Sequence changes in a nanobody against a DUF4440 domain-containing protein

The site on this target, a DUF4440 domain-containing protein, poses a mixed chemical problem. One part is helical and largely polar or charged, with E10, Q14, R20 and Q21 surrounding a greasy residue, L17. Beside it runs a strand carrying V60, Y61 and H62, flanked by loop residues such as G57 and G92. A binder has to satisfy charge and hydrogen-bonding groups while also covering nonpolar surface. No binding was measured for this report: the structures and the outcomes alike are computed, and whether any of these designs binds in reality is unknown.

Target sequence: MNNDSTVIKELEAQRYLAMRQGDLPAFERLSHPQLTYVHSNGVQDSLSSYLSKCRDGLYVYHRIDHLIHQVRCSGDTALVFGEMSADITSHGVAKTIHNRTLTVWVKAGLQWQFFAYHPTPMAKPSAL

The binder was a nanobody of 121 residues, numbered sequentially along the chain shown rather than by an antibody scheme.

Starting nanobody, the first baseline: QVQLVESGGGLVQAGGSLRLSCAASGFTFSSNRMWWYRQAPGKEREWVAAISWDGSLTWYADSVKGRFTISRDNAKNTVYLQMNSLKPEDTAVYYCNVLLLVSASRPKDYWGQGTQVTVSA

The predicted pose of the binder on its target:
Amino acid sequence: MNNDSTVIKELEAQRYLAMRQGDLPAFERLSHPQLTYVHSNGVQDSLSSYLSKCRDGLYVYHRIDHLIHQVRCSGDTALVFGEMSADITSHGVAKTIHNRTLTVWVKAGLQWQFFAYHPTPMAKPSAL
Amino acid sequence: QVQLVESGGGLVQAGGSLRLSCAASGFTFSSNRMWWYRQAPGKEREWVAAISWDGSLTWYADSVKGRFTISRDNAKNTVYLQMNSLKPEDTAVYYCNVLLLVSASRPKDYWGQGTQVTVSA
Repeated sequence: MNNDSTVIKELEAQRYLAMRQGDLPAFERLSHPQLTYVHSNGVQDSLSSYLSKCRDGLYVYHRIDHLIHQVRCSGDTALVFGEMSADITSHGVAKTIHNRTLTVWVKAGLQWQFFAYHPTPMAKPSAL
Repeated sequence: QVQLVESGGGLVQAGGSLRLSCAASGFTFSSNRMWWYRQAPGKEREWVAAISWDGSLTWYADSVKGRFTISRDNAKNTVYLQMNSLKPEDTAVYYCNVLLLVSASRPKDYWGQGTQVTVSA
């Protein structure tokens, strides 16, 4: 397993921690300015709109479990294939979600930045 | 060492009230979101309420919305759960919870020992 794969796994853990804690400065520092964040209901946010909704309490993560299946690095791009399960409140509605996930990180200089997130809802929860 | 200590549980009749407390130590309490969870016999642990680091935002599970109020006192490192209009289905062990970093990028959930709430018909 190469050094980039280990770094990406650490960054994924930091991203999920920032989301669960509501640590918006940390999430912003991890993120590319042109982030595209897709939610499992099809809604799309930019970095600024995602942060604004989190700040206003419209996205809150009460539990997050995640599993990385594969990290695929190619040049300055890393793809993370995985799963996540979470208890959330979204726009005042409490729910549990289970998603197969694709997360994209891009490297600028020596720094990897969270660039895109695209989940697919699962019919049944995984072994998380 | 991180510690969370719940108190205030007990036996109460349906329609009654209880106030739970969770005393926290070993971490910067005022910088962290806090949660209450509960676990009824034979059921999985479920989220009940959450509160932002400064107390400005609160969130509730649908089953307790309008009946329970989470609050915090950052000067006392304590989070509270005021439970009103209690129902037999609220019977559970109640836990407070925080998520902290153990190492550079490794988070860990911390739980108290729990406090029993029993609501009789």

In the starting model, binder residues W35, W47 and W59 covered the strand around H62. The third loop (CDR3) lay against the helix, where L99 and L101 met L17, and D109 formed a salt bridge with R20. R33, in the first loop (CDR1), reached both helix and strand.

1. What was modeled in trial 1 was S105Y, and it appeared to leave predicted binding about unchanged. Position 105 is in CDR3, where the baseline serine packed on the target's Q14. The tyrosine packed on the same residue. The larger aromatic ring therefore brought no new recorded partner, which may be why little changed. The baseline kept S105.

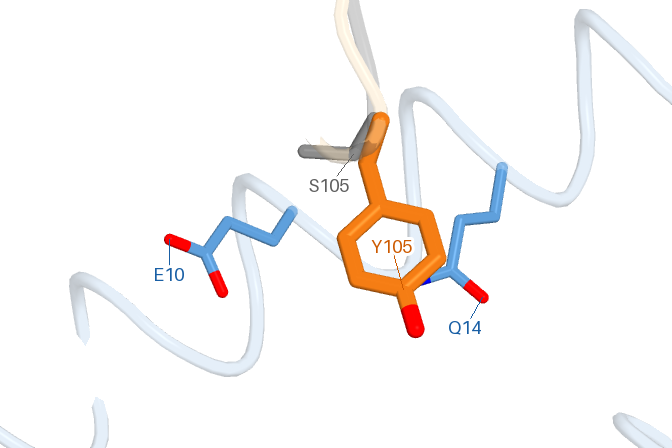
Close-up of S105Y with target residues E10 and Q14; the old side chain is gray, the new one orange and the target blue. Throughout, dashed lines are the polar contacts of just the one model drawn; some don't hold up in repeat predictions, and the text doesn't count them.

2. The predicted grip of the L99E variant on the target loosened. In the baseline, L99 of CDR3 packed on L17 and R20, while its backbone hydrogen-bonded to Q21. With glutamate the model gave no placement reliable enough for contacts to be read. A likely reason is that a charged side chain suits the nonpolar surface of L17 poorly, even with the positive R20 nearby. L99 stayed.

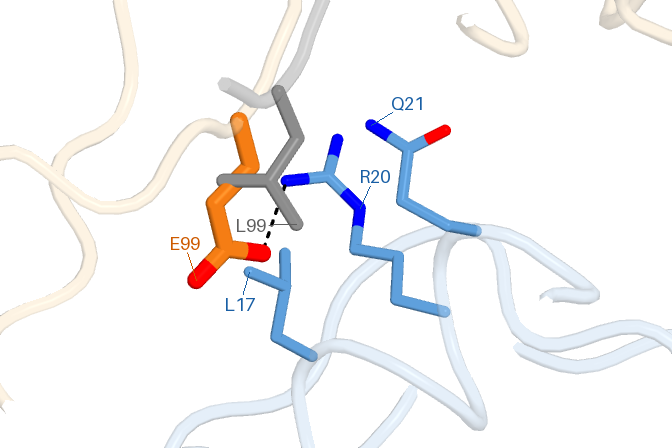
Close-up of L99E with target residues L17, R20 and Q21.

3. Given R33F, the model expected binding that was greatly diminished. R33 sits in CDR1; its side chain hydrogen-bonded to the backbone of R20 and packed on V60. No trustworthy pose emerged for the phenylalanine variant. Phenylalanine could still offer nonpolar surface to V60, but its side chain cannot hydrogen-bond, and that loss probably mattered. The baseline kept R33.

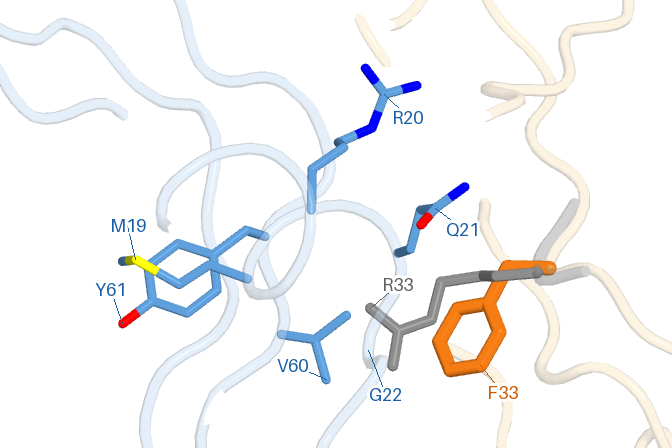
Close-up of R33F with target residues M19, R20, Q21, G22, V60 and Y61.

4. What was modeled in trial 4 was W35H, and it appeared to impair predicted binding severely. The tryptophan, in CDR1, packed on R20 and H62 and also hydrogen-bonded to H62. The histidine variant could not be placed with confidence, so its contacts are unknown. Histidine is aromatic and can hydrogen-bond, but it is much smaller, and the lost surface is a plausible cause. W35 was retained.

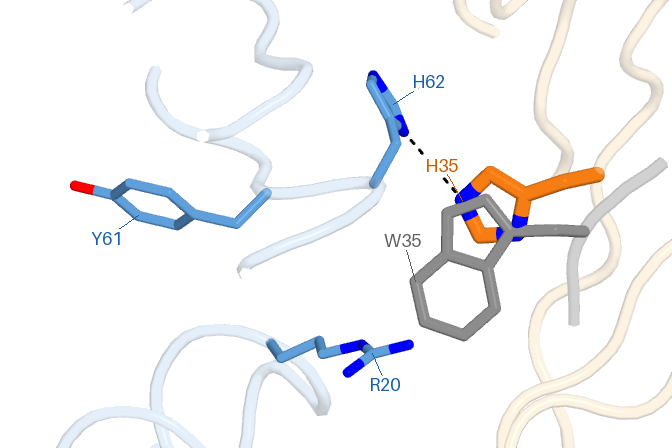
Close-up of W35H with target residues R20, Y61 and H62.

5. The predicted grip of the L57I variant loosened greatly. L57 belongs to the second loop (CDR2) and made only marginal contact with R55, D56 and G57 of the target. Isoleucine is equally nonpolar and of the same size, differing in where it branches, yet the model lost its confident placement. The slight baseline contacts do not explain so large an effect. L57 remained in the baseline.

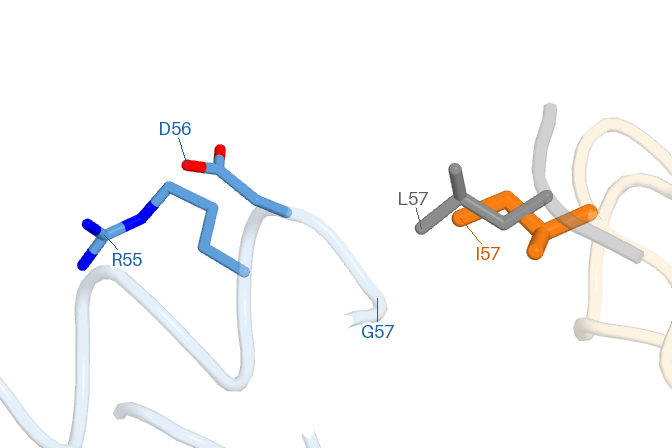
Close-up of L57I with target residues R55, D56 and G57.

6. Given L99W, the model expected binding that was greatly diminished. This returned to the CDR3 position that packed on L17 and R20 and whose backbone hydrogen-bonded to Q21. Tryptophan is nonpolar enough for L17, but no dependable pose was obtained. Its bulk may have been too much for the space available to leucine. The baseline was still the starting design.

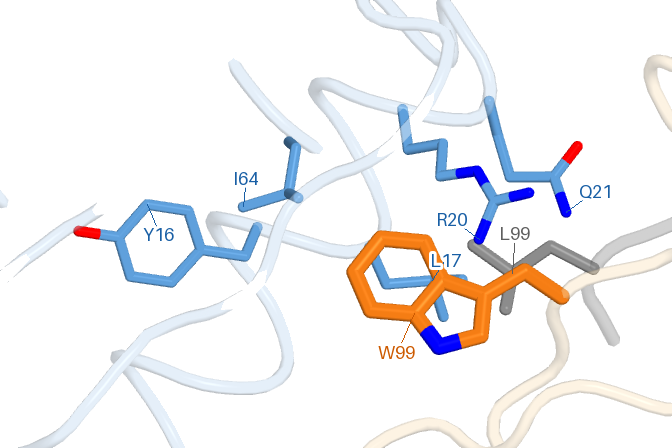
Close-up of L99W with target residues Y16, L17, R20, Q21 and I64.

7. What was modeled in trial 7 was R33Y, and it appeared to impair predicted binding severely. Tyrosine, unlike phenylalanine, carries a hydroxyl that can hydrogen-bond, so it might in principle have replaced arginine's bond to the backbone of R20 while covering V60. The model nevertheless found no convincing placement. An aromatic ring with one polar group apparently did not substitute for the longer, charged arginine. R33 stayed.

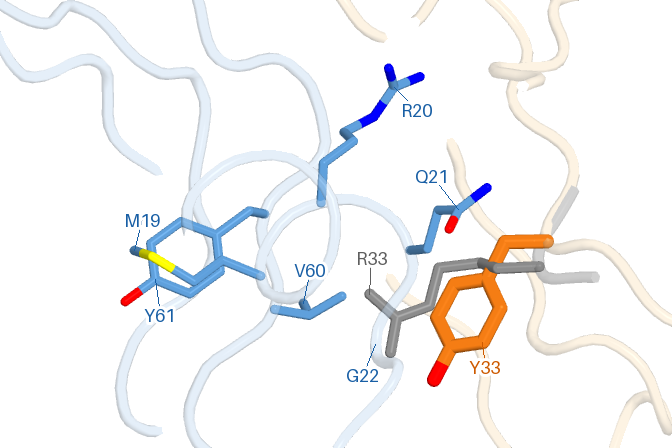
Close-up of R33Y with target residues M19, R20, Q21, G22, V60 and Y61.

8. The predicted grip of the A104K variant on the target tightened greatly. Position 104 is in CDR3, and neither the original alanine nor the new lysine held a steady contact with the target. The direct contacts therefore do not explain the gain. The mutation added a positive charge and a long, flexible side chain, but how these helped cannot be read from this model. A104K was carried forward, and K104 became part of the baseline.

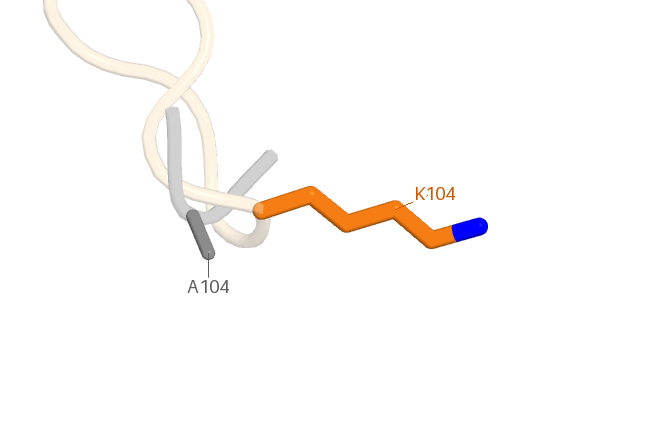
Close-up of A104K; no target residue is close enough to be drawn.

9. Given D109Y, the model expected binding that was greatly diminished. D109, in CDR3, formed a salt bridge with the target's R20. Tyrosine has no negative charge with which to keep that pairing, and the variant lacked a confident pose. Loss of the opposite charge beside R20 is the simplest inference. The baseline kept D109 along with K104.

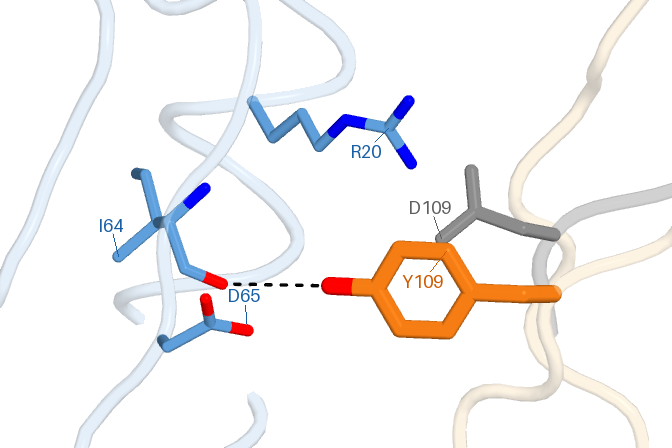
Close-up of D109Y with target residues R20, I64 and D65.

10. What was modeled in trial 10 was L99W again, now alongside K104, and it appeared to impair predicted binding, though less severely than before. This time the pose could be read. W99 packed on L17 and R20 as leucine had, added Y16, and kept the backbone hydrogen bond to Q21. Elsewhere, N32 contacted Q21 and K104 packed on E10. More contacts thus accompanied a poorer prediction, and the contacts do not say why. L99 was retained.

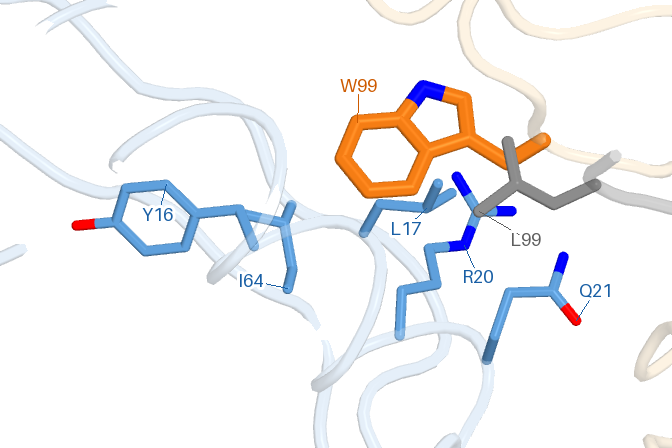
Close-up of L99W, in the later baseline, with target residues Y16, L17, R20, Q21 and I64.

11. The predicted grip of the A50T variant loosened greatly. A50, in CDR2, had only grazed H62, whereas T50 hydrogen-bonded to it. Around that new bond the neighbors shifted: W35 exchanged its hydrogen bond to H62 itself for one to the H62 backbone, and W47 lost its packing on D87. The added polar group may have disturbed the tryptophans more than it helped. The baseline kept A50.

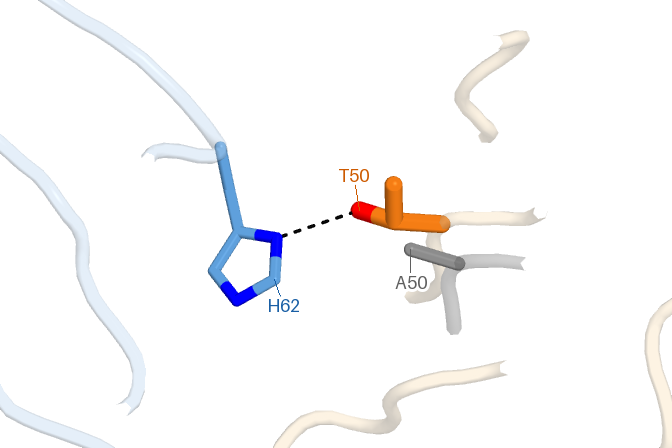
Close-up of A50T with target residue H62.

12. Given L101Q, the model expected binding that was greatly diminished. L101, in CDR3, packed on the target's L17, a match of two nonpolar side chains. Glutamine is similar in length but polar, and it made only a faint contact with L17. Losing nonpolar cover there is the likely reason. L101 stayed in the baseline.

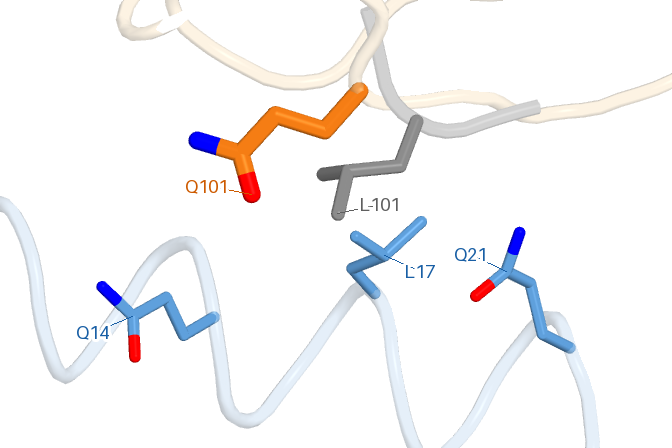
Close-up of L101Q with target residues Q14, L17 and Q21.

13. What was modeled in trial 13 was W59S, and it appeared to impair predicted binding severely. W59, in CDR2, packed on G57, V60, H62 and T89, and its side chain hydrogen-bonded to the backbone of G57. Serine can hydrogen-bond but is far too small to cover that surface, and the model could not settle on a pose. The baseline kept W59.

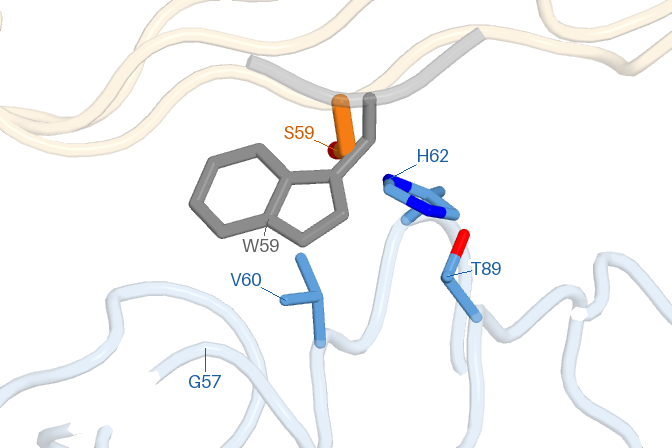
Close-up of W59S with target residues G57, V60, H62 and T89.

14. The predicted grip of the P107E variant on the target loosened. P107, near the end of CDR3, packed on L17. Glutamate gave up that packing and hydrogen-bonded to H66 instead, while N32 gained a hydrogen bond to Q21. Neither new bond made up the difference in the prediction, perhaps because a charged group replaced nonpolar cover at L17. P107 remained.

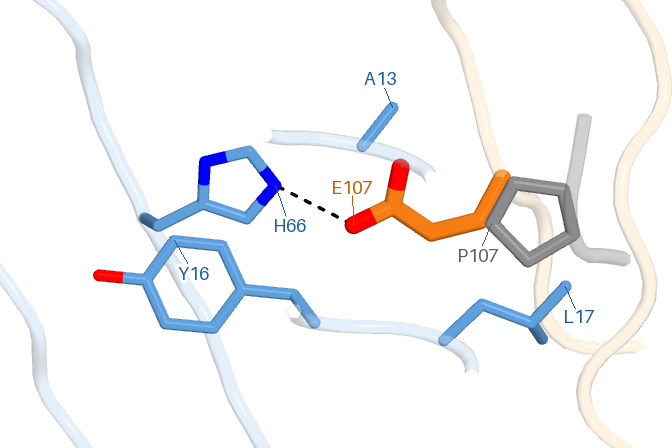
Close-up of P107E with target residues A13, Y16, L17 and H66.

15. Given P107T, the model expected binding that was improved. Unlike glutamate, threonine kept the packing on L17; it is small and uncharged, with a methyl group to offer. N32 again hydrogen-bonded to Q21, but the same bond had appeared with P107E, so it cannot account for the gain. Retained packing fits the result without fully explaining an improvement over proline. P107T was carried forward, giving a baseline with K104 and T107.

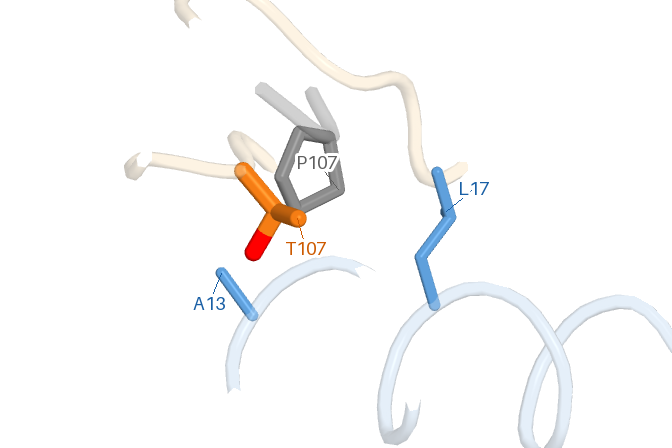
Close-up of P107T with target residues A13 and L17.

16. What was modeled in trial 16 was R33S, and it appeared to impair predicted binding severely. In this baseline the R33 side chain hydrogen-bonded to the backbone of R20, its own backbone hydrogen-bonded to Q21, and it packed on Q21. The serine variant had no pose firm enough to interpret. Serine is polar but short and uncharged, so it probably could not replace arginine's reach. R33 stayed.

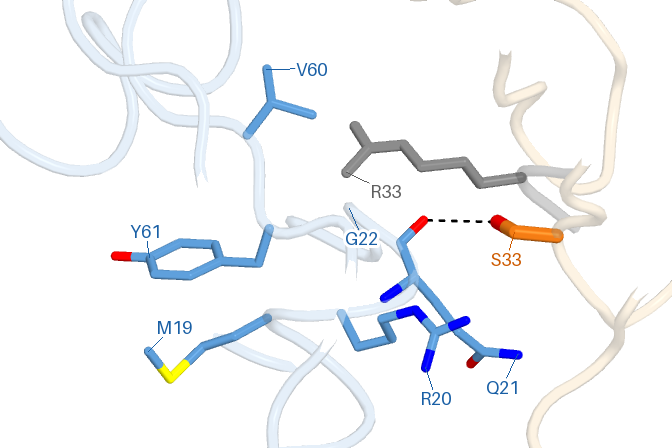
Close-up of R33S with target residues M19, R20, Q21, G22, V60 and Y61.

17. The predicted grip of the R33K variant loosened greatly. Lysine kept the positive charge and much of the length of arginine, yet the contacts with R20 and Q21 could not be recovered in any confident placement. Charge alone therefore seemed insufficient; arginine's larger head group, able to form more hydrogen bonds, may be what counted. The baseline again kept R33.

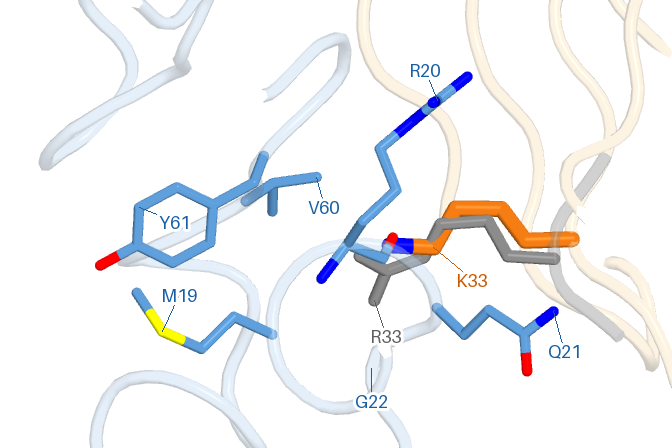
Close-up of R33K with target residues M19, R20, Q21, G22, V60 and Y61.

18. Given L99A, the model expected binding that was improved. Alanine gave up the packing on L17 but still packed on R20, and the backbone hydrogen bond to Q21 persisted. The lost contact does not itself explain a gain; a small nonpolar side chain may simply fit this position with less crowding. L99A was carried forward.

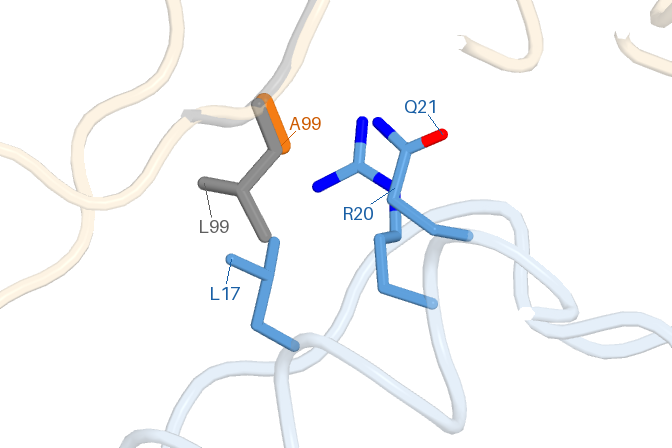
Close-up of L99A with target residues L17, R20 and Q21.

The best design overall was therefore the starting nanobody with L99A/A104K/P107T, predicted to bind far better than the start. In its model, K104 packed on the target's E10, a contact absent when A104K was first tried.

Final nanobody: QVQLVESGGGLVQAGGSLRLSCAASGFTFSSNRMWWYRQAPGKEREWVAAISWDGSLTWYADSVKGRFTISRDNAKNTVYLQMNSLKPEDTAVYYCNVALLVSKSRTKDYWGQGTQVTVSA

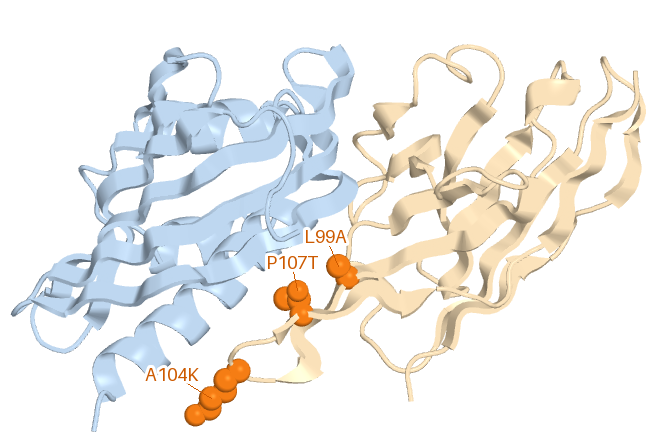
The whole final complex, with the target pale blue, the binder pale orange and the side chains that differ from the start as orange spheres.

Taken together, the predictions favor a binder that keeps large aromatic side chains over the strand around H62. W35 and W59 were poorly replaced by smaller residues, and A50 beside them was best left small and nonpolar. Position 33 called for arginine specifically: phenylalanine, tyrosine, serine and lysine were all predicted to be much worse. At 109, the negative charge facing R20 should be kept, judging by the single replacement tried.

Against L17, the predictions favor uncharged side chains with some nonpolar surface: leucine at 101, and threonine rather than glutamate at 107. Position 99 favored small and nonpolar, with glutamate and tryptophan both disfavored, although these were compared against different baselines. Lysine at 104 was strongly favored, possibly through its proximity to the acidic E10, but that reason remains uncertain. Position 105 tolerated serine or tyrosine, and L57 is best left alone, for reasons the contacts do not reveal. The main things to avoid are acidic groups near L17, the loss of tryptophan surface around H62, and the assumption that more contacts mean better predicted binding.